# Editing a nanobody against 4a-hydroxytetrahydrobiopterin dehydratase

The target was 4a-hydroxytetrahydrobiopterin dehydratase from Gammaproteobacteria.

Target sequence: MQLPTIHESWRLERNATGLARQFSFESYSQTRRFLDALADLSEREGYYPNLNFNRTQVNVGIEADAKTLGSKEYGFAAQTDTLISDRLVDEGE

Starting nanobody, numbered sequentially along the chain: QVQLVETGGGLVQPGGSLRLSCTASGFTSSDSLMTWYRQAPGKQRELVAVIFGKRGFTNYTDSVRGRFTISRDNTKNMVYLQMNSLKPEDTAVYYCNVDFSDSWGQGTQVTVSS

Predicted starting complex, target first:
Amino acid sequence: MQLPTIHESWRLERNATGLARQFSFESYSQTRRFLDALADLSEREGYYPNLNFNRTQVNVGIEADAKTLGSKEYGFAAQTDTLISDRLVDEGE
Amino acid sequence: QVQLVETGGGLVQPGGSLRLSCTASGFTSSDSLMTWYRQAPGKQRELVAVIFGKRGFTNYTDSVRGRFTISRDNTKNMVYLQMNSLKPEDTAVYYCNVDFSDSWGQGTQVTVSS
């Protein structure tokens, strides 16, 4: 019923079956911390998003296993959003 | 300075298999991010597979998912790419990379030809 709030930069993919967001960083150090945090999140949740990335950008794609996006997909997106504010900002760069 | 040596390429028929190896030296971290890229003639170098993280999170470009498997041996600083069900479009020079560095090896040629 209630869907978690996600960042405005998440885009709906064709037929609303997926969510995609590009994350941009100032350095590889920041990019790597995000990737490591995302890997830890994925292990905890048992969900592995599609990734395409380089030294400063990570494109995260979340696909619904069901025919529609639900609270699990929105929940993962919301948790991904927190990785920026919780880990990268606190370490300073 | 990171030094990269790719081996294992060759000529193979469609449907065949190859296993690529990459020896990386000059870096000290067991948690390095390792990638395989490939470059076909006239095309830009593209990401093929990645492995990173403590437990070995892996991901693949869609065109190889289910056919290629990236793995690593941290005790030998080696990364591998097992390529099964090879197709002519897999023909390329394959390169490994560490932490998206600007250091590249010479690559290893994979040719899939009927």
């Amino acid at each position: 019923m209630q869907l978690p709030t996600i960042h405005e930069s998440w885009r709906l993919e064709r037929n609303a079956t997926g969510l995609a967001r590009q994350f941009s960083f100032e350095s590889y150090s920041q990019t790597r911390r995000f990737l490591d945090a995302l890997a830890d999140l994925s292990e905890r949740e048992g969900y592995y998003p599609n990734l395409n990335f380089n030294r400063t950008q990570v494109n995260v794609g979340i696909e619904a296993d069901a025919k529609t996006l639900g609270s699990k997909e929105y929940g993962f997106a919301a948790q991904t959003d927190t990785l920026i504010s919780d880990r990268l900002v606190d370490e300073g760069e | 300075q990171v030094q990269l040596v790719e081996t294992g390429g060759g000529l193979v028929q469609p449907g065949g298999s190859l296993r690529l190896s990459c020896t990386a030296s000059g870096f000290t971290s067991s948690d390095s991010l390792m990638t395989w890229y490939r470059q076909a003639p006239g095309k830009q170098r593209e990401l093929v597979a990645v492995i990173f993280g403590k437990r070995g999170f892996t991901n693949y470009t869609d065109s190889v998912r289910g056919r290629f498997t990236i793995s690593r041996d941290n005790t030998k600083n080696m990364v591998y790419l097992q390529m099964n069900s090879l197709k002519p479009e897999d023909t390329a020079v394959y390169y490994c990379n560490v932490d998206f560095s600007d250091s590249w090896g010479q690559g290893t040629q994979v040719t899939v030809s009927s």

Every structure and outcome here came from computation, and none was measured at the bench.

## 1. S101R

Binder S101, in CDR3, only grazed target R55. When it was changed to arginine, predicted binding stayed about the same, and the starting design remained the reference. The arginine found no stable partner, which suggested that this side chain contributed little.

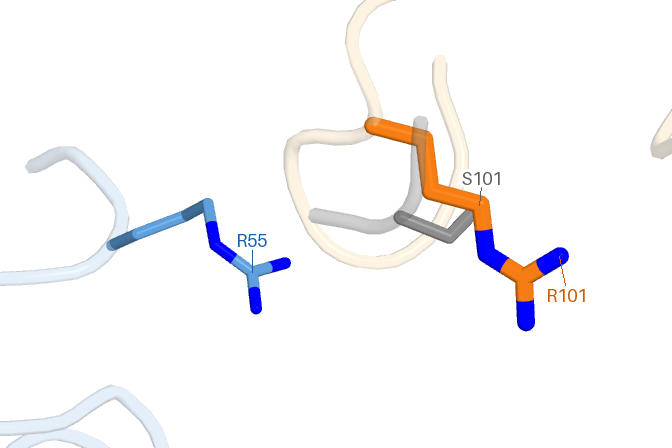
S101R beside target R55, with the old side chain gray, the new one orange and target residues blue. Dashes in these pictures mark polar contacts in a single prediction; the text follows the consensus of the predictions, so the two can differ.

## 2. F52Y

Binder F52, in CDR2, rested against L35 and A39 on a target helix. The F52Y mutant, built from the reference, was predicted to be the weaker binder. It could not be placed reliably, but the added hydroxyl may have been costly to bury against these nonpolar residues.

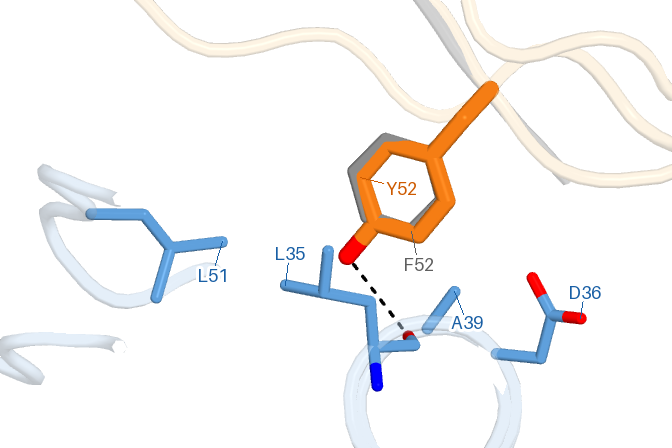
F52Y with target L35, D36, A39 and L51.

## 3. F100L

Binder F100, in CDR3, lay against target Y28, F53, N54 and R55, with a backbone hydrogen bond to the last. Leucine was evaluated in its place, and the prediction was favorable, so this mutant became the reference. L100 kept the same neighbors, though without the hydrogen bond. A smaller, more adaptable hydrophobe probably fitted among them more easily than the rigid ring.

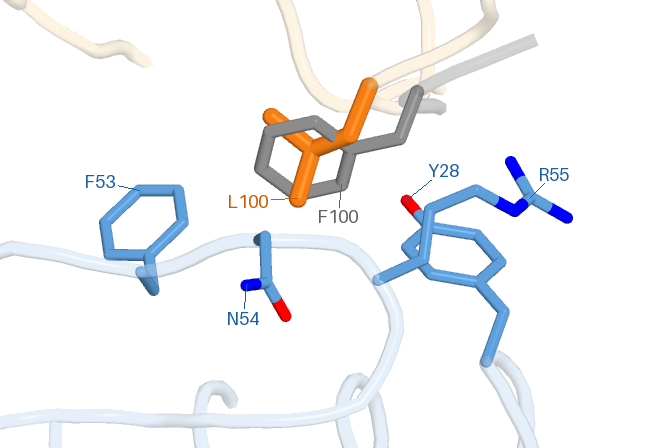
F100L among target Y28, F53, N54 and R55.

## 4. K54R

Binder K54, in CDR2, had no persistent contact with the target. In the model, K54R left the interface about as strong as before, and it was not kept. Arginine made no lasting contact either, so the edit apparently just exchanged one unengaged positive charge for another.

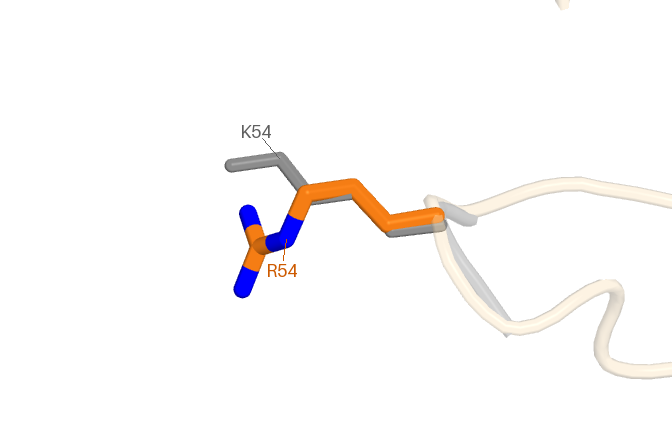
K54R, with no target residue near enough to draw.

## 5. F52K

In the reference, binder F52 touched target R32, L35, D36 and A39. F52K was predicted to impair binding severely and gave no trustworthy pose. The likely cost was trading a broad hydrophobic ring for a positive charge near target L35 and R32.

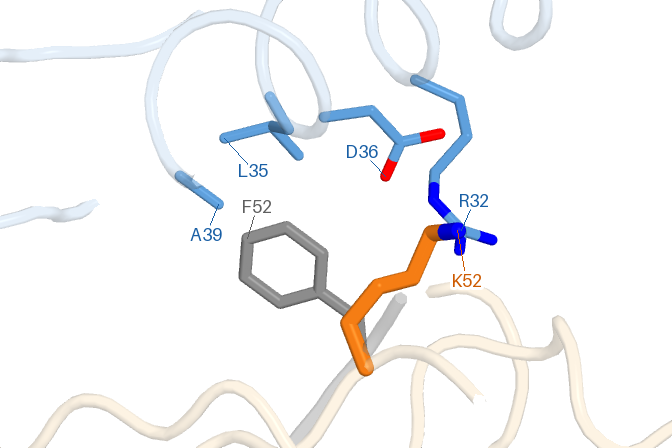
F52K laid onto the earlier design's pose, with target R32, L35, D36 and A39.

## 6. M34Y/R55K/N59I/D99E

Binder M34 in CDR1 and R55 in CDR2 had no steady partners. Binder N59, in CDR2, touched target L51 and hydrogen-bonded to the P49 backbone. Binder D99, in CDR3, leaned on and hydrogen-bonded to target Y28, with a backbone hydrogen bond to target R55. With all four changed, the predicted outcome was an improvement, and this mutant became the reference.

Binder Y34 stayed out of contact, K55 reached target E43, and I59 settled against target L51 and F53. E99 kept the aspartate's contacts and added a salt bridge to target R32, while binder D31 lost its own bridge to that arginine. Binder F52 and F57 gained target L51, L100 recovered the backbone hydrogen bond, and binder L47 left target F53. The longer acid and the extra nonpolar packing may both have helped, but this mutant alone could not separate them.

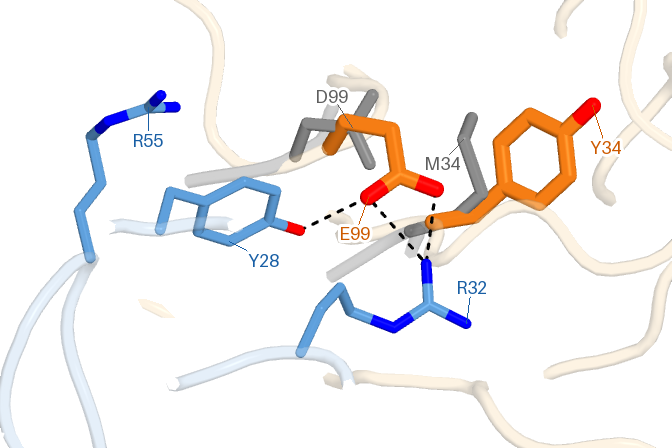
D99E and M34Y, with target Y28, R32 and R55.

## 7. D31F/V50M/F52Y/L100D

Binder D31 made a backbone hydrogen bond to target R32, and V50 brushed target F53. Binder F52 covered target L35, A39, L51 and F53, while L100 sat among target Y28, F53, N54 and R55. The combined mutant was modelled as a far weaker binder, with no dependable pose. It repeated the unfavorable F52Y and put a charge where leucine had packed, either of which could have contributed.

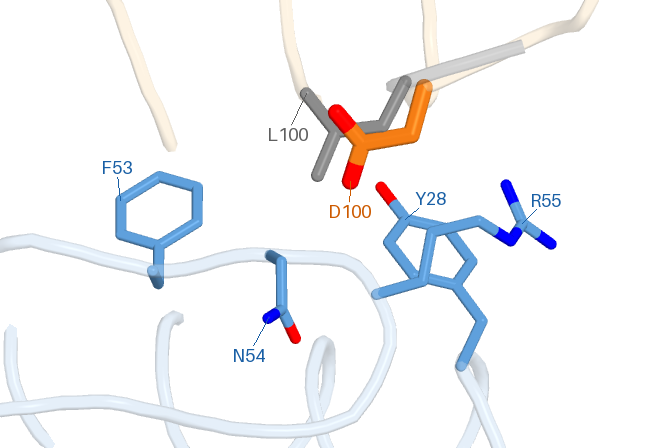
L100D laid onto the earlier design's pose, with target Y28, F53, N54 and R55.

## 8. L100A

Binder L100 spanned target Y28, F53, N54 and R55. Alanine was assessed there, and the computed verdict was strongly unfavorable. A100 touched only target R55 and lost the backbone hydrogen bond. CDR2 contacts changed too, with binder I59 leaving target F53. A methyl group was probably too small to fill the site and steady the neighboring loop.

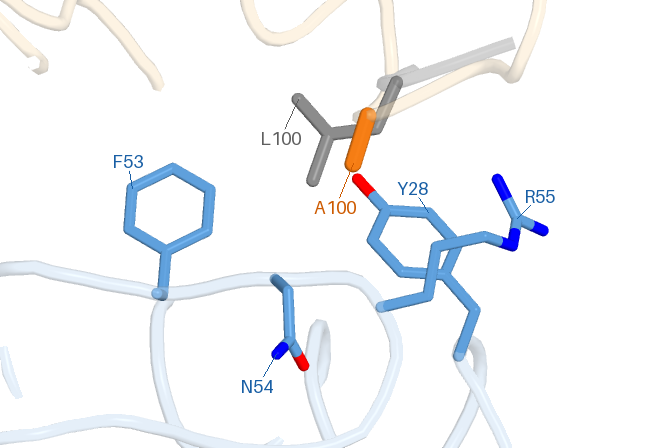
L100A with target Y28, F53, N54 and R55.

## 9. G53P

Binder G53, in CDR2, skimmed R32, D36 and A39 along the target helix. In the model, G53P greatly weakened the interface. Proline pressed against target R32, but binder F52 and F57 lost target L51, and binder L33 lost target F53. The loop may have needed glycine's small size or backbone freedom to seat those side chains.

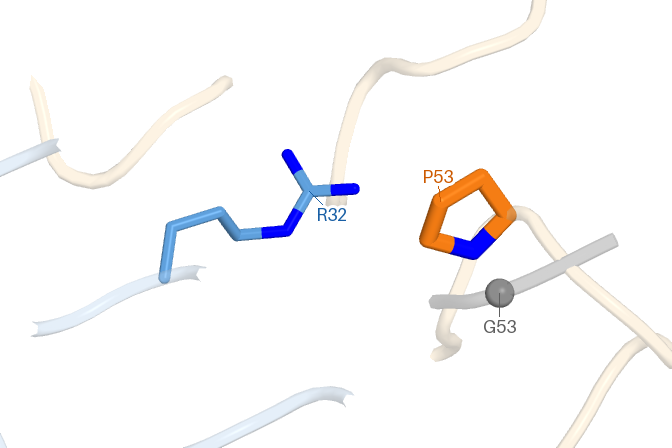
G53P beside target R32, with the old binder laid onto the new pose.

## 10. D31N/F52L/G53T/K55I

Binder D31 held target R32 through a backbone hydrogen bond, and F52 covered target L35, A39, L51 and F53. Binder G53 lay lightly along the helix, and K55 met target E43. Together, the four edits were expected to impair binding.

N31 still hydrogen-bonded to target R32, but L52 only grazed the helix, T53 had no steady partner, and I55 touched target A39 instead of E43. Losing the ring's packing was a plausible cause, though no edit was isolated.

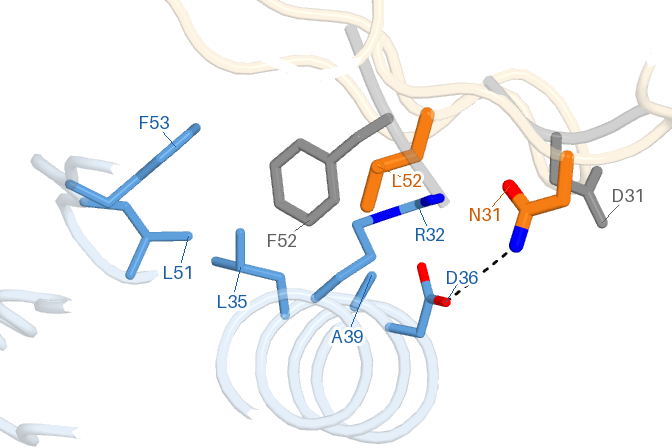
F52L and D31N, with target R32, L35, D36, A39, L51 and F53.

## 11. D31E/L33I/F52L/L100V

In CDR1, binder D31 bonded to target R32, and L33 lay against target R32 and F53. Binder F52 and L100 occupied their separate patches, both touching target F53. Changing all four brought a steep decline in predicted binding.

E31 and I33 preserved their contacts, whereas L52 kept only a glancing hold on the helix and V100 lost target Y28. Shrinking two central hydrophobes at once probably left the interface underpacked.

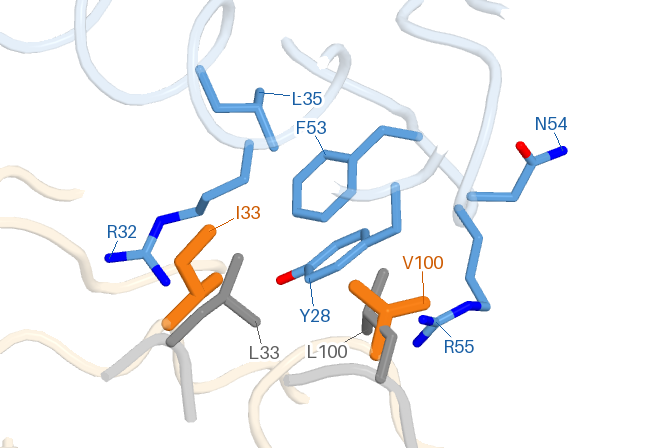
L100V and L33I, with target Y28, R32, L35, F53, N54 and R55.

## 12. D31N

Binder D31 engaged target R32 by a backbone hydrogen bond. The D31N mutant was predicted to be the stronger binder and became the reference. N31 made the same bond, so the contacts did not explain the gain. One possibility was that removing a negative charge eased repulsion from nearby target D36. In mutant 10, the accompanying edits had apparently masked any such benefit.

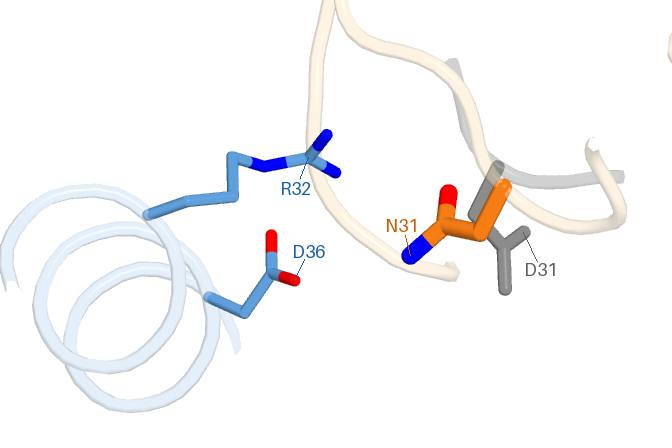
D31N with target R32 and D36.

## 13. S101R

Binder S101 still made only slight contact with target R55. Arginine was evaluated again on the new reference, and the prediction was neutral, so serine stayed. R101 merely brushed the same residue, consistent with a position at the rim of the interface.

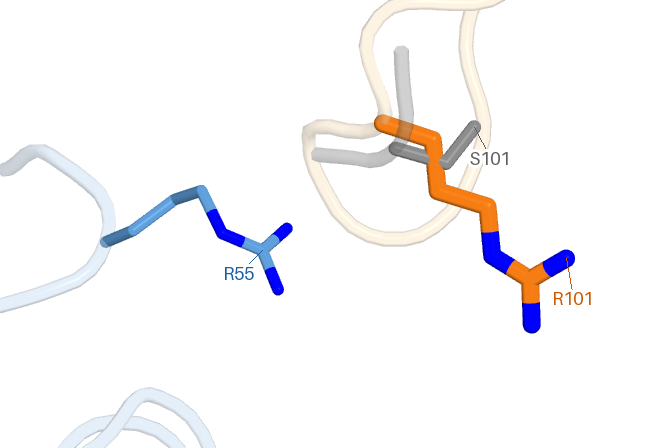
S101R next to target R55.

## 14. S32Y/L33I/I59K/L100M

Binder S32 grazed target R32, and L33 contacted target R32 and F53. Binder I59 also touched target F53, while L100 filled its site beside target Y28. The model had these four edits weakening the interface sharply.

Y32 remained marginal, and M100 kept leucine's contacts. Both I33 and K59 lost target F53, with the lysine instead lying against target L51 and hydrogen-bonding to its backbone. Uncovering the target's phenylalanine may have cost more than the new bond returned.

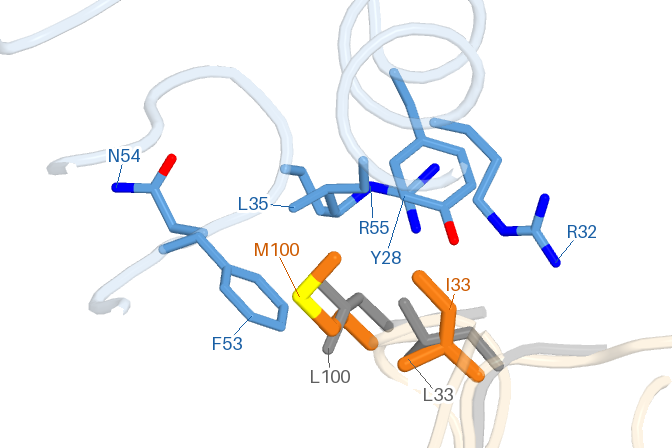
L100M and L33I, with target Y28, R32, L35, F53, N54 and R55.

## 15. N31D/L33A/K55H/L100V

Binder N31 and L33 engaged target R32, K55 touched target E43, and both L33 and L100 met target F53. This set of edits was predicted to impair binding heavily, and no reliable pose emerged. It undid the favorable D31N and trimmed two packing leucines, so several losses may have added up.

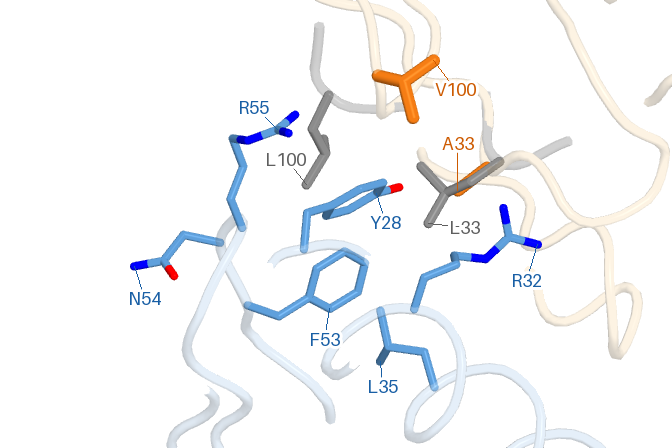
L100V and L33A laid onto the earlier design's pose, with target Y28, R32, L35, F53, N54 and R55.

## 16. E99A

Binder E99 formed a salt bridge with target R32, leaned on and hydrogen-bonded to target Y28, and made a backbone hydrogen bond to target R55. Changing it to alanine gave a large decline in predicted binding.

A99 retained the packing and the backbone bond but lost both carboxylate interactions. Binder F52 also slipped off target L51 and F53, suggesting that the acid helped position the wider interface.

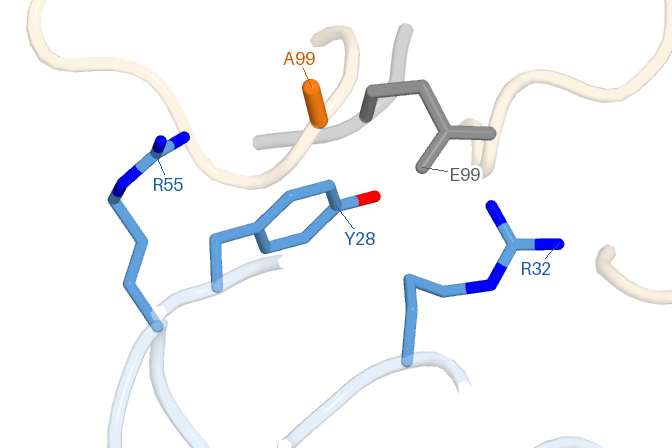
E99A with target Y28, R32 and R55.

## 17. E99D

This edit shortened binder E99, the partner of target Y28, R32 and R55, while keeping its charge. The mutant was modelled as a weaker binder than the reference. D99 made the same kinds of contact, but binder F52, K55 and F57 lost target L51, E43 and P49, respectively.

Glutamate's extra methylene probably let it reach its partners while CDR2 stayed seated. This single reversion also supported a contribution from D99E in mutant 6.

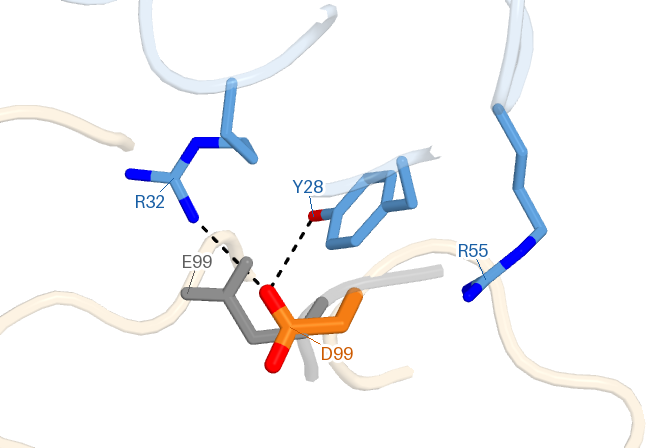
E99D with target Y28, R32 and R55.

## 18. L33Y

Binder L33 was tucked against target R32 and F53. Tyrosine was assessed there, and the prediction was highly unfavorable. Y33 kept both neighbors, added target L35 and D36, and hydrogen-bonded to the D36 side chain and the backbones of R32 and D36. These richer contacts did not account for the result. Crowding, or the cost of burying polar groups, may have outweighed them.

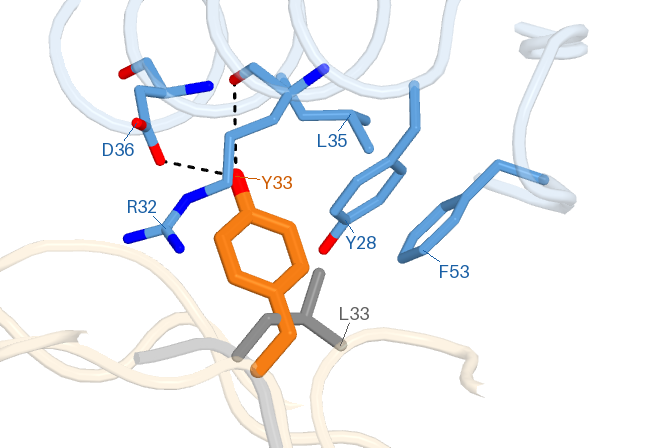
L33Y with target Y28, R32, L35, D36 and F53.

## 19. S32A/K54G/F57L/E99D

Binder S32 and K54 lightly touched target R32 and D40, respectively. Binder F57, in CDR2, spread across target A39, S42, Y48, P49 and L51, while E99 engaged target Y28, R32 and R55. In the model, the four edits weakened the interface greatly, and the reference stood.

The pose shifted, and L57 contacted only target A39 and D40. A32 stayed marginal, G54 had no steady contact, and D99 kept its partners, but binder L33 and F52 lost target F53. Removing the ring at 57 probably compounded the cost of E99D.

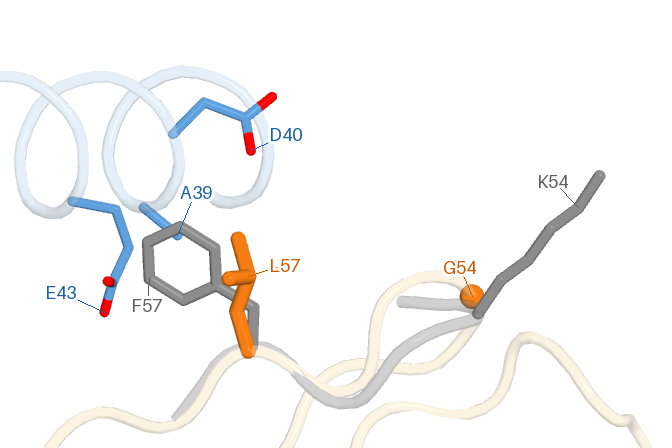
F57L and K54G with target A39, D40 and E43, the old binder laid onto the new pose.

## The final design and what the target wants

The best design was mutant 12, which carried D31N/M34Y/R55K/N59I/D99E/F100L relative to the start. It was predicted to bind far better than the starting nanobody, with a confidently modelled interface.

Final sequence: QVQLVETGGGLVQPGGSLRLSCTASGFTSSNSLYTWYRQAPGKQRELVAVIFGKKGFTIYTDSVRGRFTISRDNTKNMVYLQMNSLKPEDTAVYYCNVELSDSWGQGTQVTVSS

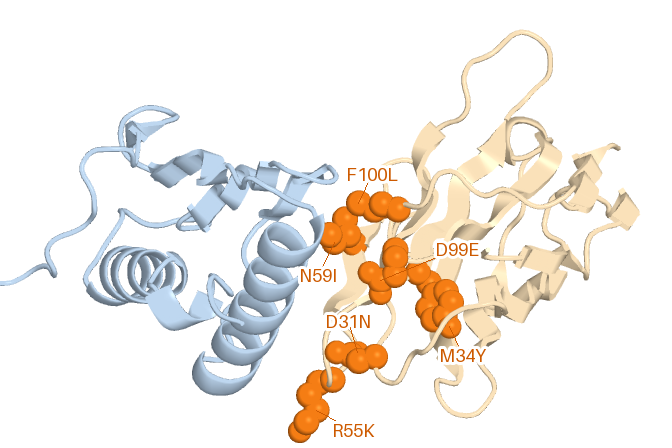
The whole final complex, with the target pale blue, the binder pale orange and side chains that differ from the start as orange spheres.

The predictions favored closely fitted hydrophobes around target L35, A39, L51 and F53. On the binder, that meant phenylalanine at 52 and leucines at 33 and 100. Phenylalanine at 57 and isoleucine at 59 completed the surface, although those positions were only ever edited alongside others.

The favored polar contacts centered on target Y28 and R32, served by a glutamate at binder 99 and a neutral asparagine at 31. Glycine at binder 53 suited the close approach to the helix, and lysine at 55 may have helped beside target E43. Arginine at binder 54 or 101 offered no predicted gain.

The predictions argued against a hydroxyl or positive charge at binder 52, tyrosine at 33, proline at 53, a shorter side chain at 99 and alanine at 100. Across these mutants, a side chain that let its neighbors stay seated generally fared better than one that simply made new contacts.